Student: The target is a MarR family transcriptional regulator from Actinomycetes, with this sequence: MQPHWLDEQEQLAWRSYLAASRAIEEAIQGQLQRDADIPHIYYEILVRLSEAPDRMLRMSDLAERSLSSRSRLSHAVSRLEERGWITRRASPDDGRGMLASLTEQGMAAVVKIAPGHVNAVREQIFDRLTPEQVKQLQEIGEAIVGGPVNF

The starting design is a 76-residue minibinder: EKRPITEDQLELLRFAQQMLRRYERRFPENVEELRRRVERLIALASDNDGDGFQEALRAFWRFAQENFRKFFRFAL

Predicted complex (target, then binder):
């Protein structure tokens, strides 16, 4: 089977995406480490719970929507529970499933961290883009994922 | 036994007050209920009633999610 090699423009686009992805990840993780001493996945989990009905989600729902791997998610949930920012309990409808809930301490952490975090996101990404490029970024992401980006 | 107001609860009250100021002019149909709920939180904080505050805060977040989510979300 013969490979369909990337052309010059595709190679440049691919390398630019990889470089941008790395730069964004490093900047965001650095900001959260400086301001809150947490990895980005912790903050992601807290925000997703803050948006959920009754600030509670099934662990399977968190895993399905996570930007990180399932093993990193499992570890993060344990650490967040140790901090008192979430709690877990058995699902009443599914004796094998677990529910994660955001505590008041966890919600307070979100509201404290959020201003610095959104400023970092703006500085690293959206302040560097035109309005058209912001729209294109959404379209490109949806094309790669194969549908609207959920949540 | 009744628990006192925590520092986390005061931070959440401050955020609720910021939300009221942000949306006070834009959502007149919903703003009166938002104001009432923030005033309830203030009263419970003044009474140093942490358990009452917790219950009222849970109701406040449900109301905010149902009525303002399309206008505000935290960045992931």
């Amino acid at each position: 089977m013969q490979p369909h090699w990337l052309d010059e423009q595709e190679q440049l686009a691919w390398r630019s995406y990889l470089a941008a992805s790395r730069a964004i990840e490093e900047a965001i993780q650095g900001q959260l480490q400086r301001d809150a001493d947490i990895p980005h996945i912790y903050y992601e989990i807290l925000v997703r719970l803050s948006e959920a009905p009754d600030r509670m989600l099934r662990m399977s729902d968190l895993a399905e929507r996570s930007l990180s791997s399932r093993s990193r998610l499992s570890h993060a949930v344990s650490r967040l529970e140790e901090r008192g920012w979430i709690t877990r309990r058995a699902s009443p409808d599914d004796g094998r499933g677990m529910l994660a809930s955001l505590t008041e301490q966890g919600m307070a952490a979100v509201v404290k961290i959020a201003p610095g975090h959104v400023n970092a996101v703006r500085e690293q990404i959206f302040d560097r883009l035109t309005p058209e490029q912001v729209k294109q970024l959404q379209e490109i992401g949806e094309a790669i994922v194969g549908g609207p980006v959920n949540f | 036994e009744k628990r006192p107001i925590t520092e986390d609860q005061l931070e959440l009250l401050r955020f609720a007050q910021q939300m009221l100021r942000r949306y006070e002019r834009r959502f007149p149909e919903n703003v009166e209920e938002l104001r009432r709920r923030v005033e309830r939180l203030i009263a419970l904080a003044s009474d140093n009633d942490g358990d009452g505050f917790q219950e009222a805060l849970r109701a406040f977040w449900r109301f905010a999610q149902e009525n303002f989510r399309k206008f505000f979300r935290f960045a992931l």

Where do they meet?

Tutor: The target offers two helical stretches, H40 to E51 and E104 to V118, plus a loop holding D54 and R55. The binder reaches them with helix 1, helix 3 and its C-terminal tail. All structures and binding outcomes here are computed, not measured. Each mutant is compared with the template, the best design so far.

Student: Binder R69, in helix 3, hydrogen-bonds to the backbone of target E51. What does R69M do?

Tutor: Predicted affinity is essentially unchanged, so the template stays. M69 finds no lasting partner, which suggests the hydrogen bond is dispensable.

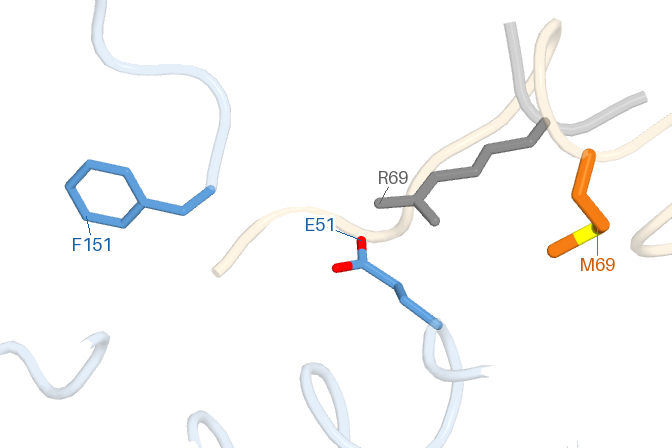
R69M near target E51 and F151, with the old side chain gray, the new one orange and target residues blue. Here and below, any dashes link polar atoms that lie close in one sampled model; a bond that most other predictions lack is treated as absent in the text.

Student: In the binder's tail, A75 rests against target V118. What about A75P?

Tutor: It performs about equally in silico and is not kept. P75 touches target H117 and V118, and its backbone hydrogen-bonds to Y43. The rigid ring seems to fit, but the extra contacts bring no clear gain.

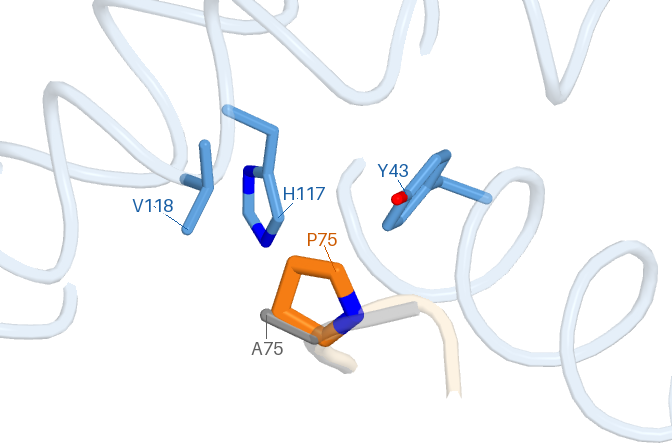
A75P with target Y43, H117 and V118.

Student: Helix 1 sets D8 against target Q105 and A108. And D8T?

Tutor: Again, predicted affinity holds level and the template stands. T8 shifts to target E104 and Q105, so aspartate's charge appears unnecessary here.

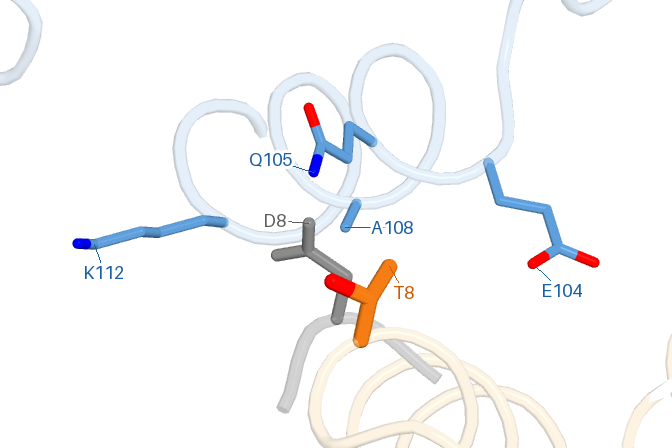
D8T with target E104, Q105, A108 and K112.

Student: Tail residue R73 forms a salt bridge with target E51, while F74 nestles among target V47, M107, V110 and A114. How does R73K+F74W fare?

Tutor: It is predicted to bind more weakly. K73 loses the salt bridge, though it hydrogen-bonds to the backbone of target F151. W74 gains target S50, E51 and V111 but leaves M107. The larger ring may sit less well, although either substitution could be responsible.

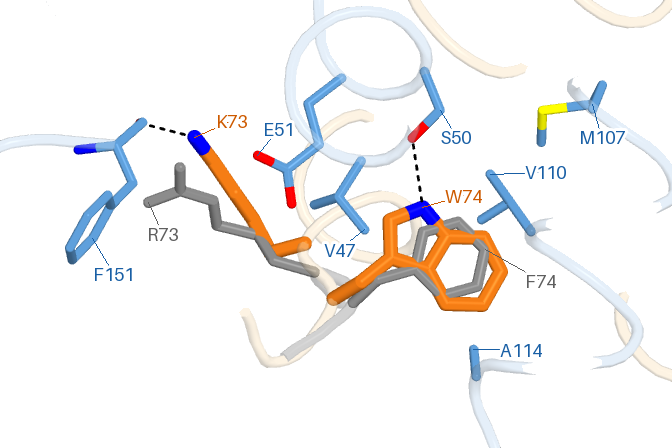
R73K+F74W with target V47, S50, E51, M107, V110, A114 and F151.

Student: Q9, in helix 1, hydrogen-bonds to target E104, and F74 occupies that nonpolar patch. What of Q9N+F74A?

Tutor: Predicted affinity decreases sharply, and the mutant has no reliable placement on the target. Alanine would leave the patch largely uncovered and asparagine has less reach than glutamine, but their effects cannot be separated.

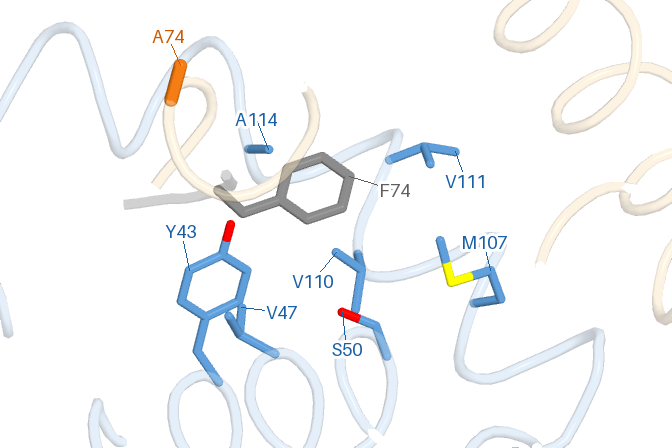
F74A, laid onto the template's pose, with target Y43, V47, S50, M107, V110, V111 and A114.

Student: What if only that partner of target E104 changes, with Q9R?

Tutor: That is expected to hurt. R9 makes a salt bridge with E104, while binder Q54 loses its contact there. Arginine may crowd a spot that several binder residues share, so complementary charge is no guarantee.

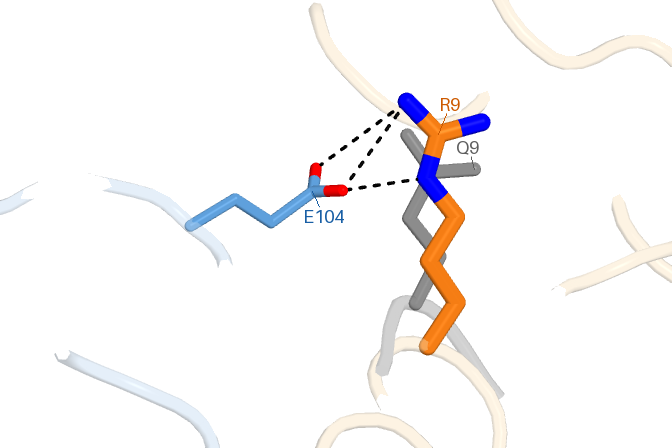
Q9R with target E104.

Student: L12, in helix 1, lies against target E104, M107, A108 and V111, near the patch under F74. And L12I+F74N?

Tutor: It underperforms badly in silico. I12 retains only target M107 and A108, and N74 abandons the patch, merely grazing V118. Both positions lose nonpolar contact, which probably explains the drop.

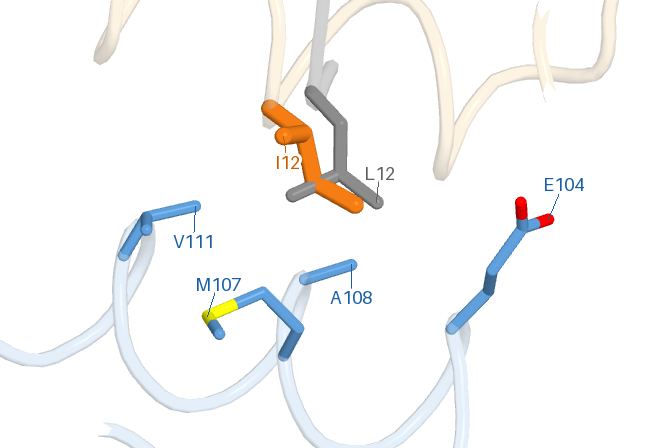
L12I with target E104, M107, A108 and V111.

Student: Back to D8, on target Q105 and A108, and R69, bonded to the E51 backbone. What happens with D8W+R69F?

Tutor: Predicted affinity decreases steeply. W8 touches target E104 and Q105, F69 has no stable contact, and binder L57 and Q65 lose their packing against the target. Both positions accept other substitutions, so aromatic bulk at one or both may be the problem.

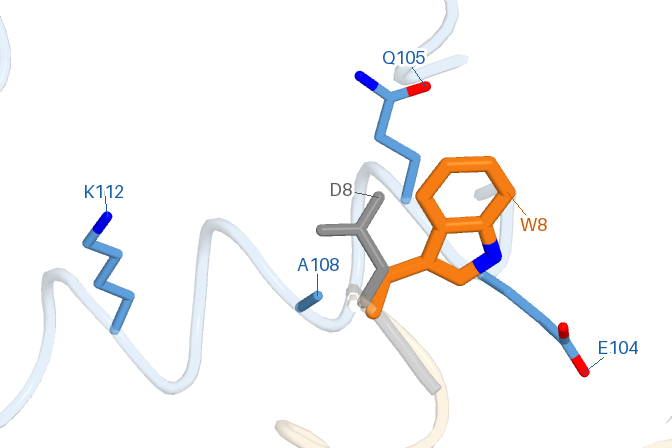
D8W with target E104, Q105, A108 and K112.

Student: R62, in helix 3, forms a salt bridge with target D54. How about R62H?

Tutor: The mutant is predicted to bind more weakly. H62, shorter and mostly uncharged, makes no persistent contact. With nothing else changed, the lost salt bridge is the likely cause.

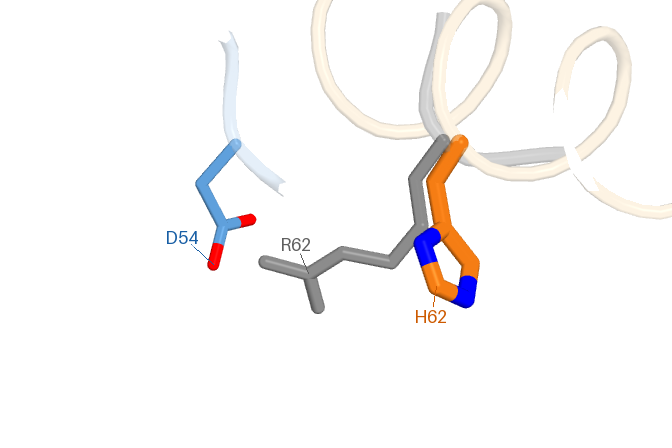
R62H with target D54.

Student: F15, in helix 1, touches target V111, and F74 covers V47, M107, V110 and A114. What does adding a hydroxyl to each do, in F15Y+F74Y?

Tutor: It is expected to hurt greatly. Y15 still touches target V111, whereas Y74 loses M107, and binder Q65 loses its bond to the S50 backbone. A hydroxyl may be unwelcome in the nonpolar patch, though this pair alone cannot show that.

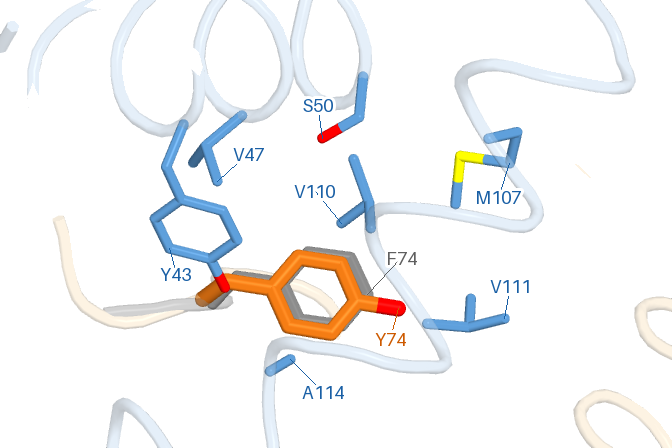
F74Y with target Y43, V47, S50, M107, V110, V111 and A114.

Student: In helix 3, Q65 hydrogen-bonds to the backbone of target S50 and E51. And Q65L?

Tutor: No real change in affinity is predicted, and the template stays. L65 still leans on target E51 but cannot make those bonds, so they seem to contribute little.

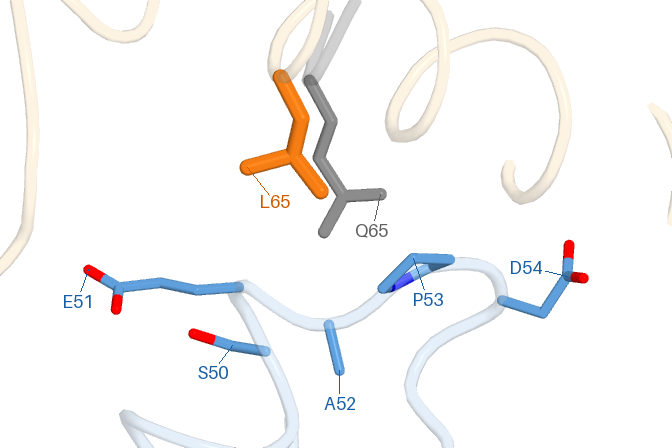
Q65L with target S50, E51, A52, P53 and D54.

Student: W61, on the same helix, contacts target R55 and M107. What about W61M?

Tutor: In silico it matches the template without replacing it. M61 gives up target R55 but keeps M107, so a flexible nonpolar chain apparently suffices.

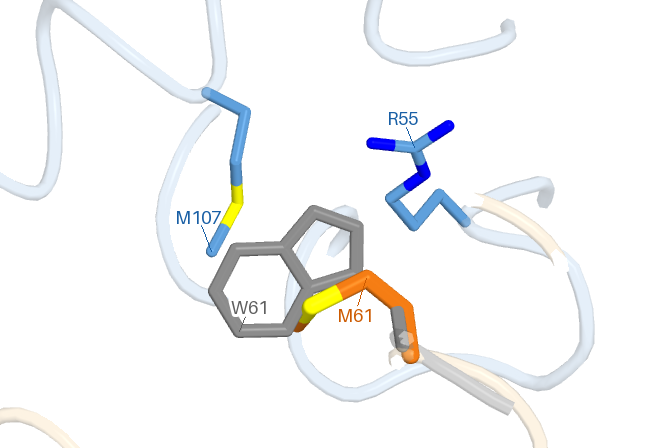
W61M with target R55 and M107.

Student: With D8 on target Q105 and A108, and F74 in its patch, what comes of D8E+F74Q?

Tutor: Much weaker binding is predicted. E8 preserves both contacts, while Q74 settles on nothing and binder L76 leaves target R48. Suspicion falls mainly on the polar amide, a poor match for a nonpolar surface.

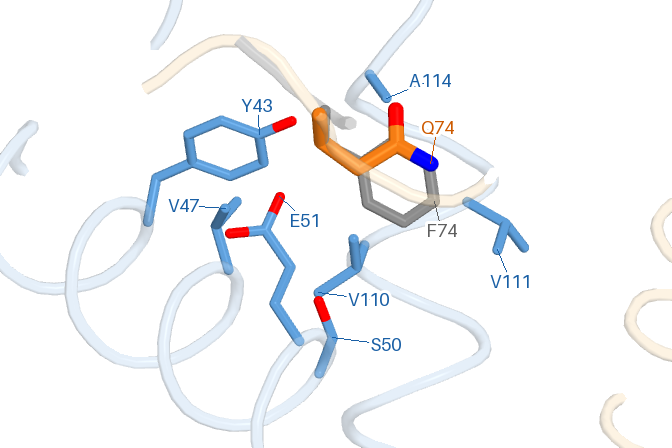
F74Q with target Y43, V47, S50, E51, V110, V111 and A114.

Student: The binder's Q54, in helix 3, rests against target E104. What does Q54S do?

Tutor: Predicted affinity increases, and this mutant becomes the template. S54 hydrogen-bonds to E104, which glutamine only touched. The short side chain probably puts its hydroxyl at a good distance from the carboxylate, with little flexibility to lose.

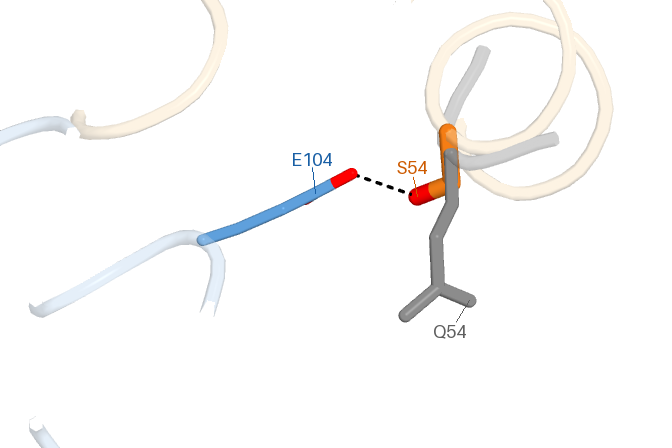
Q54S with target E104.

Student: In this template, L12 contacts target M107, A108 and V111, and F15 also contacts V111. How does L12T+F15L do?

Tutor: It underperforms severely in silico, with no dependable binding arrangement. Both side chains shrink and one turns polar, which plausibly strips helix 1 of its nonpolar footing.

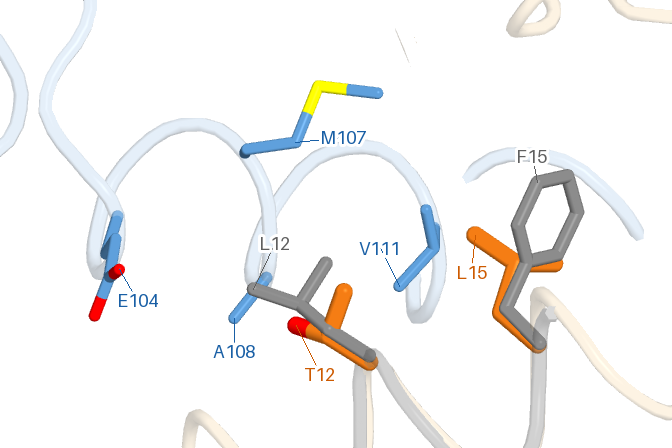
L12T+F15L, laid onto the template's pose, with target E104, M107, A108 and V111.

Student: L12 has those same partners, and S54 bonds to target E104. What about L12M+S54N?

Tutor: A large decrease in affinity is predicted. M12 loses target M107, N54 only brushes E104, and binder Q9 and L57 lose their hold on E104 too. Disruption around that glutamate is a likely reason, though neither substitution can be singled out.

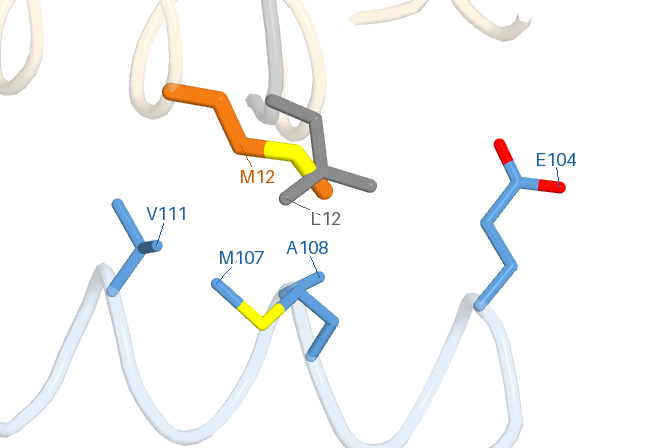
L12M with target E104, M107, A108 and V111.

Student: Q9 bonds to target E104, and F74 now touches V111 as well as its usual patch. And Q9Y+F74M?

Tutor: This mutant is predicted to bind far more weakly. Y9 still hydrogen-bonds to target E104, but M74 keeps only V110 from the patch and adds a backbone bond to E51. Being nonpolar may not be enough at 74 without the ring's shape, although Y9 could also contribute.

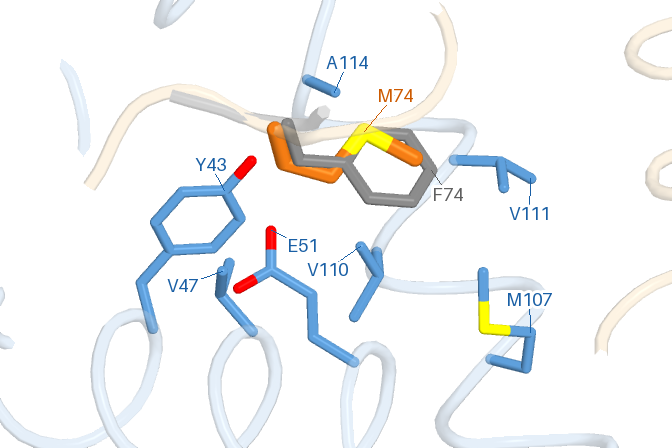
F74M with target Y43, V47, E51, M107, V110, V111 and A114.

Student: F15 and F74 both touch target V111. What happens with F15P+F74Y?

Tutor: Predicted affinity decreases drastically, and no convincing complex emerges. Proline probably distorts helix 1, since it cannot donate a backbone hydrogen bond, and tyrosine at 74 is already suspect.

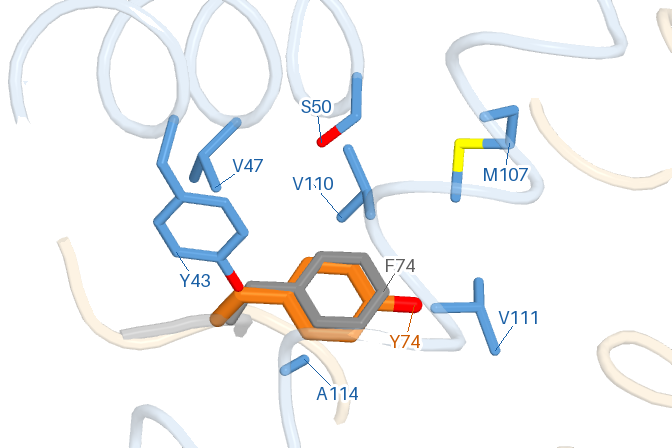
F74Y, laid out with target Y43, V47, S50, M107, V110, V111 and A114.

Student: E11, in helix 1, only skims target A108, V111 and K112, while F15 sits on V111. What about E11I+F15Y?

Tutor: It outperforms the template in silico and replaces it. I11 settles against target A108 and K112, plausibly using the lysine's nonpolar stem. Y15 keeps V111, though binder L12 and F74 lose it. The new contacts point to I11, but neither substitution appears alone. Since Y15 is acceptable here, F74Y probably accounts for the drop with F15Y+F74Y.

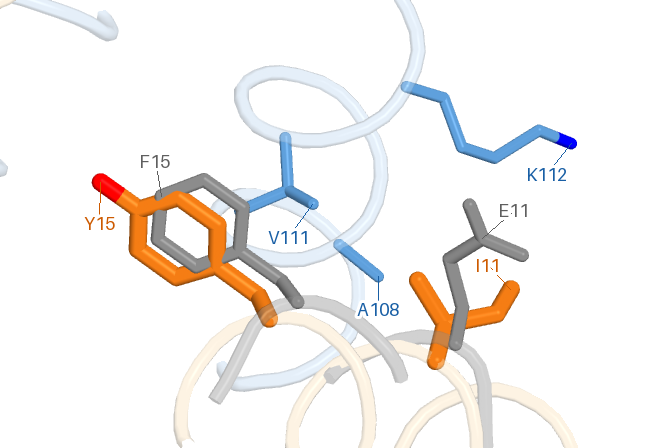
E11I+F15Y with target A108, V111 and K112.

Student: Which design is best overall?

Tutor: The one carrying E11I+F15Y+Q54S, which is predicted to bind far more tightly than the start, with a confidently modelled interface. Its sequence is: EKRPITEDQLILLRYAQQMLRRYERRFPENVEELRRRVERLIALASDNDGDGFSEALRAFWRFAQENFRKFFRFAL

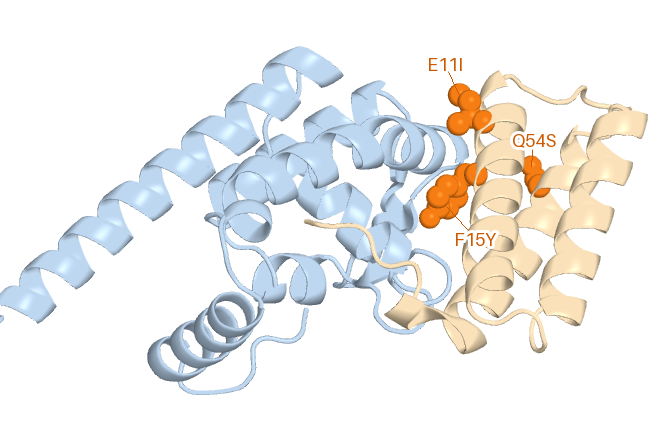
The final complex, with the target pale blue, the binder pale orange and side chains that differ from the start as orange spheres.

Student: So what does this target want from a binder?

Tutor: The predictions favor phenylalanine at binder position 74, against target V47, M107, V110 and A114. Every mutant replacing it underperforms, though each carries a second substitution. On helix 1 they favor leucine at 12, with isoleucine at 11 and an aromatic ring at 15, together covering target M107, A108, V111 and K112. That evidence also comes from paired substitutions.

Among polar contacts, they favor serine at binder 54 and glutamine at 9, both bonding to target E104, and arginine at 62 to pair with target D54. Binder R73 pairs with target E51, and L76 lies on E44, V47 and R48 while its backbone bonds to H40 and H117, but neither is changed on its own, so their weight is unknown.

Binder positions 8, 61, 65, 69 and 75 each tolerate a substitution. The predictions argue against arginine at 9, histidine at 62, large aromatics at 8 and 69 together, shrinking 12 and 15 together, and probably proline within helix 1 or any departure from phenylalanine at 74.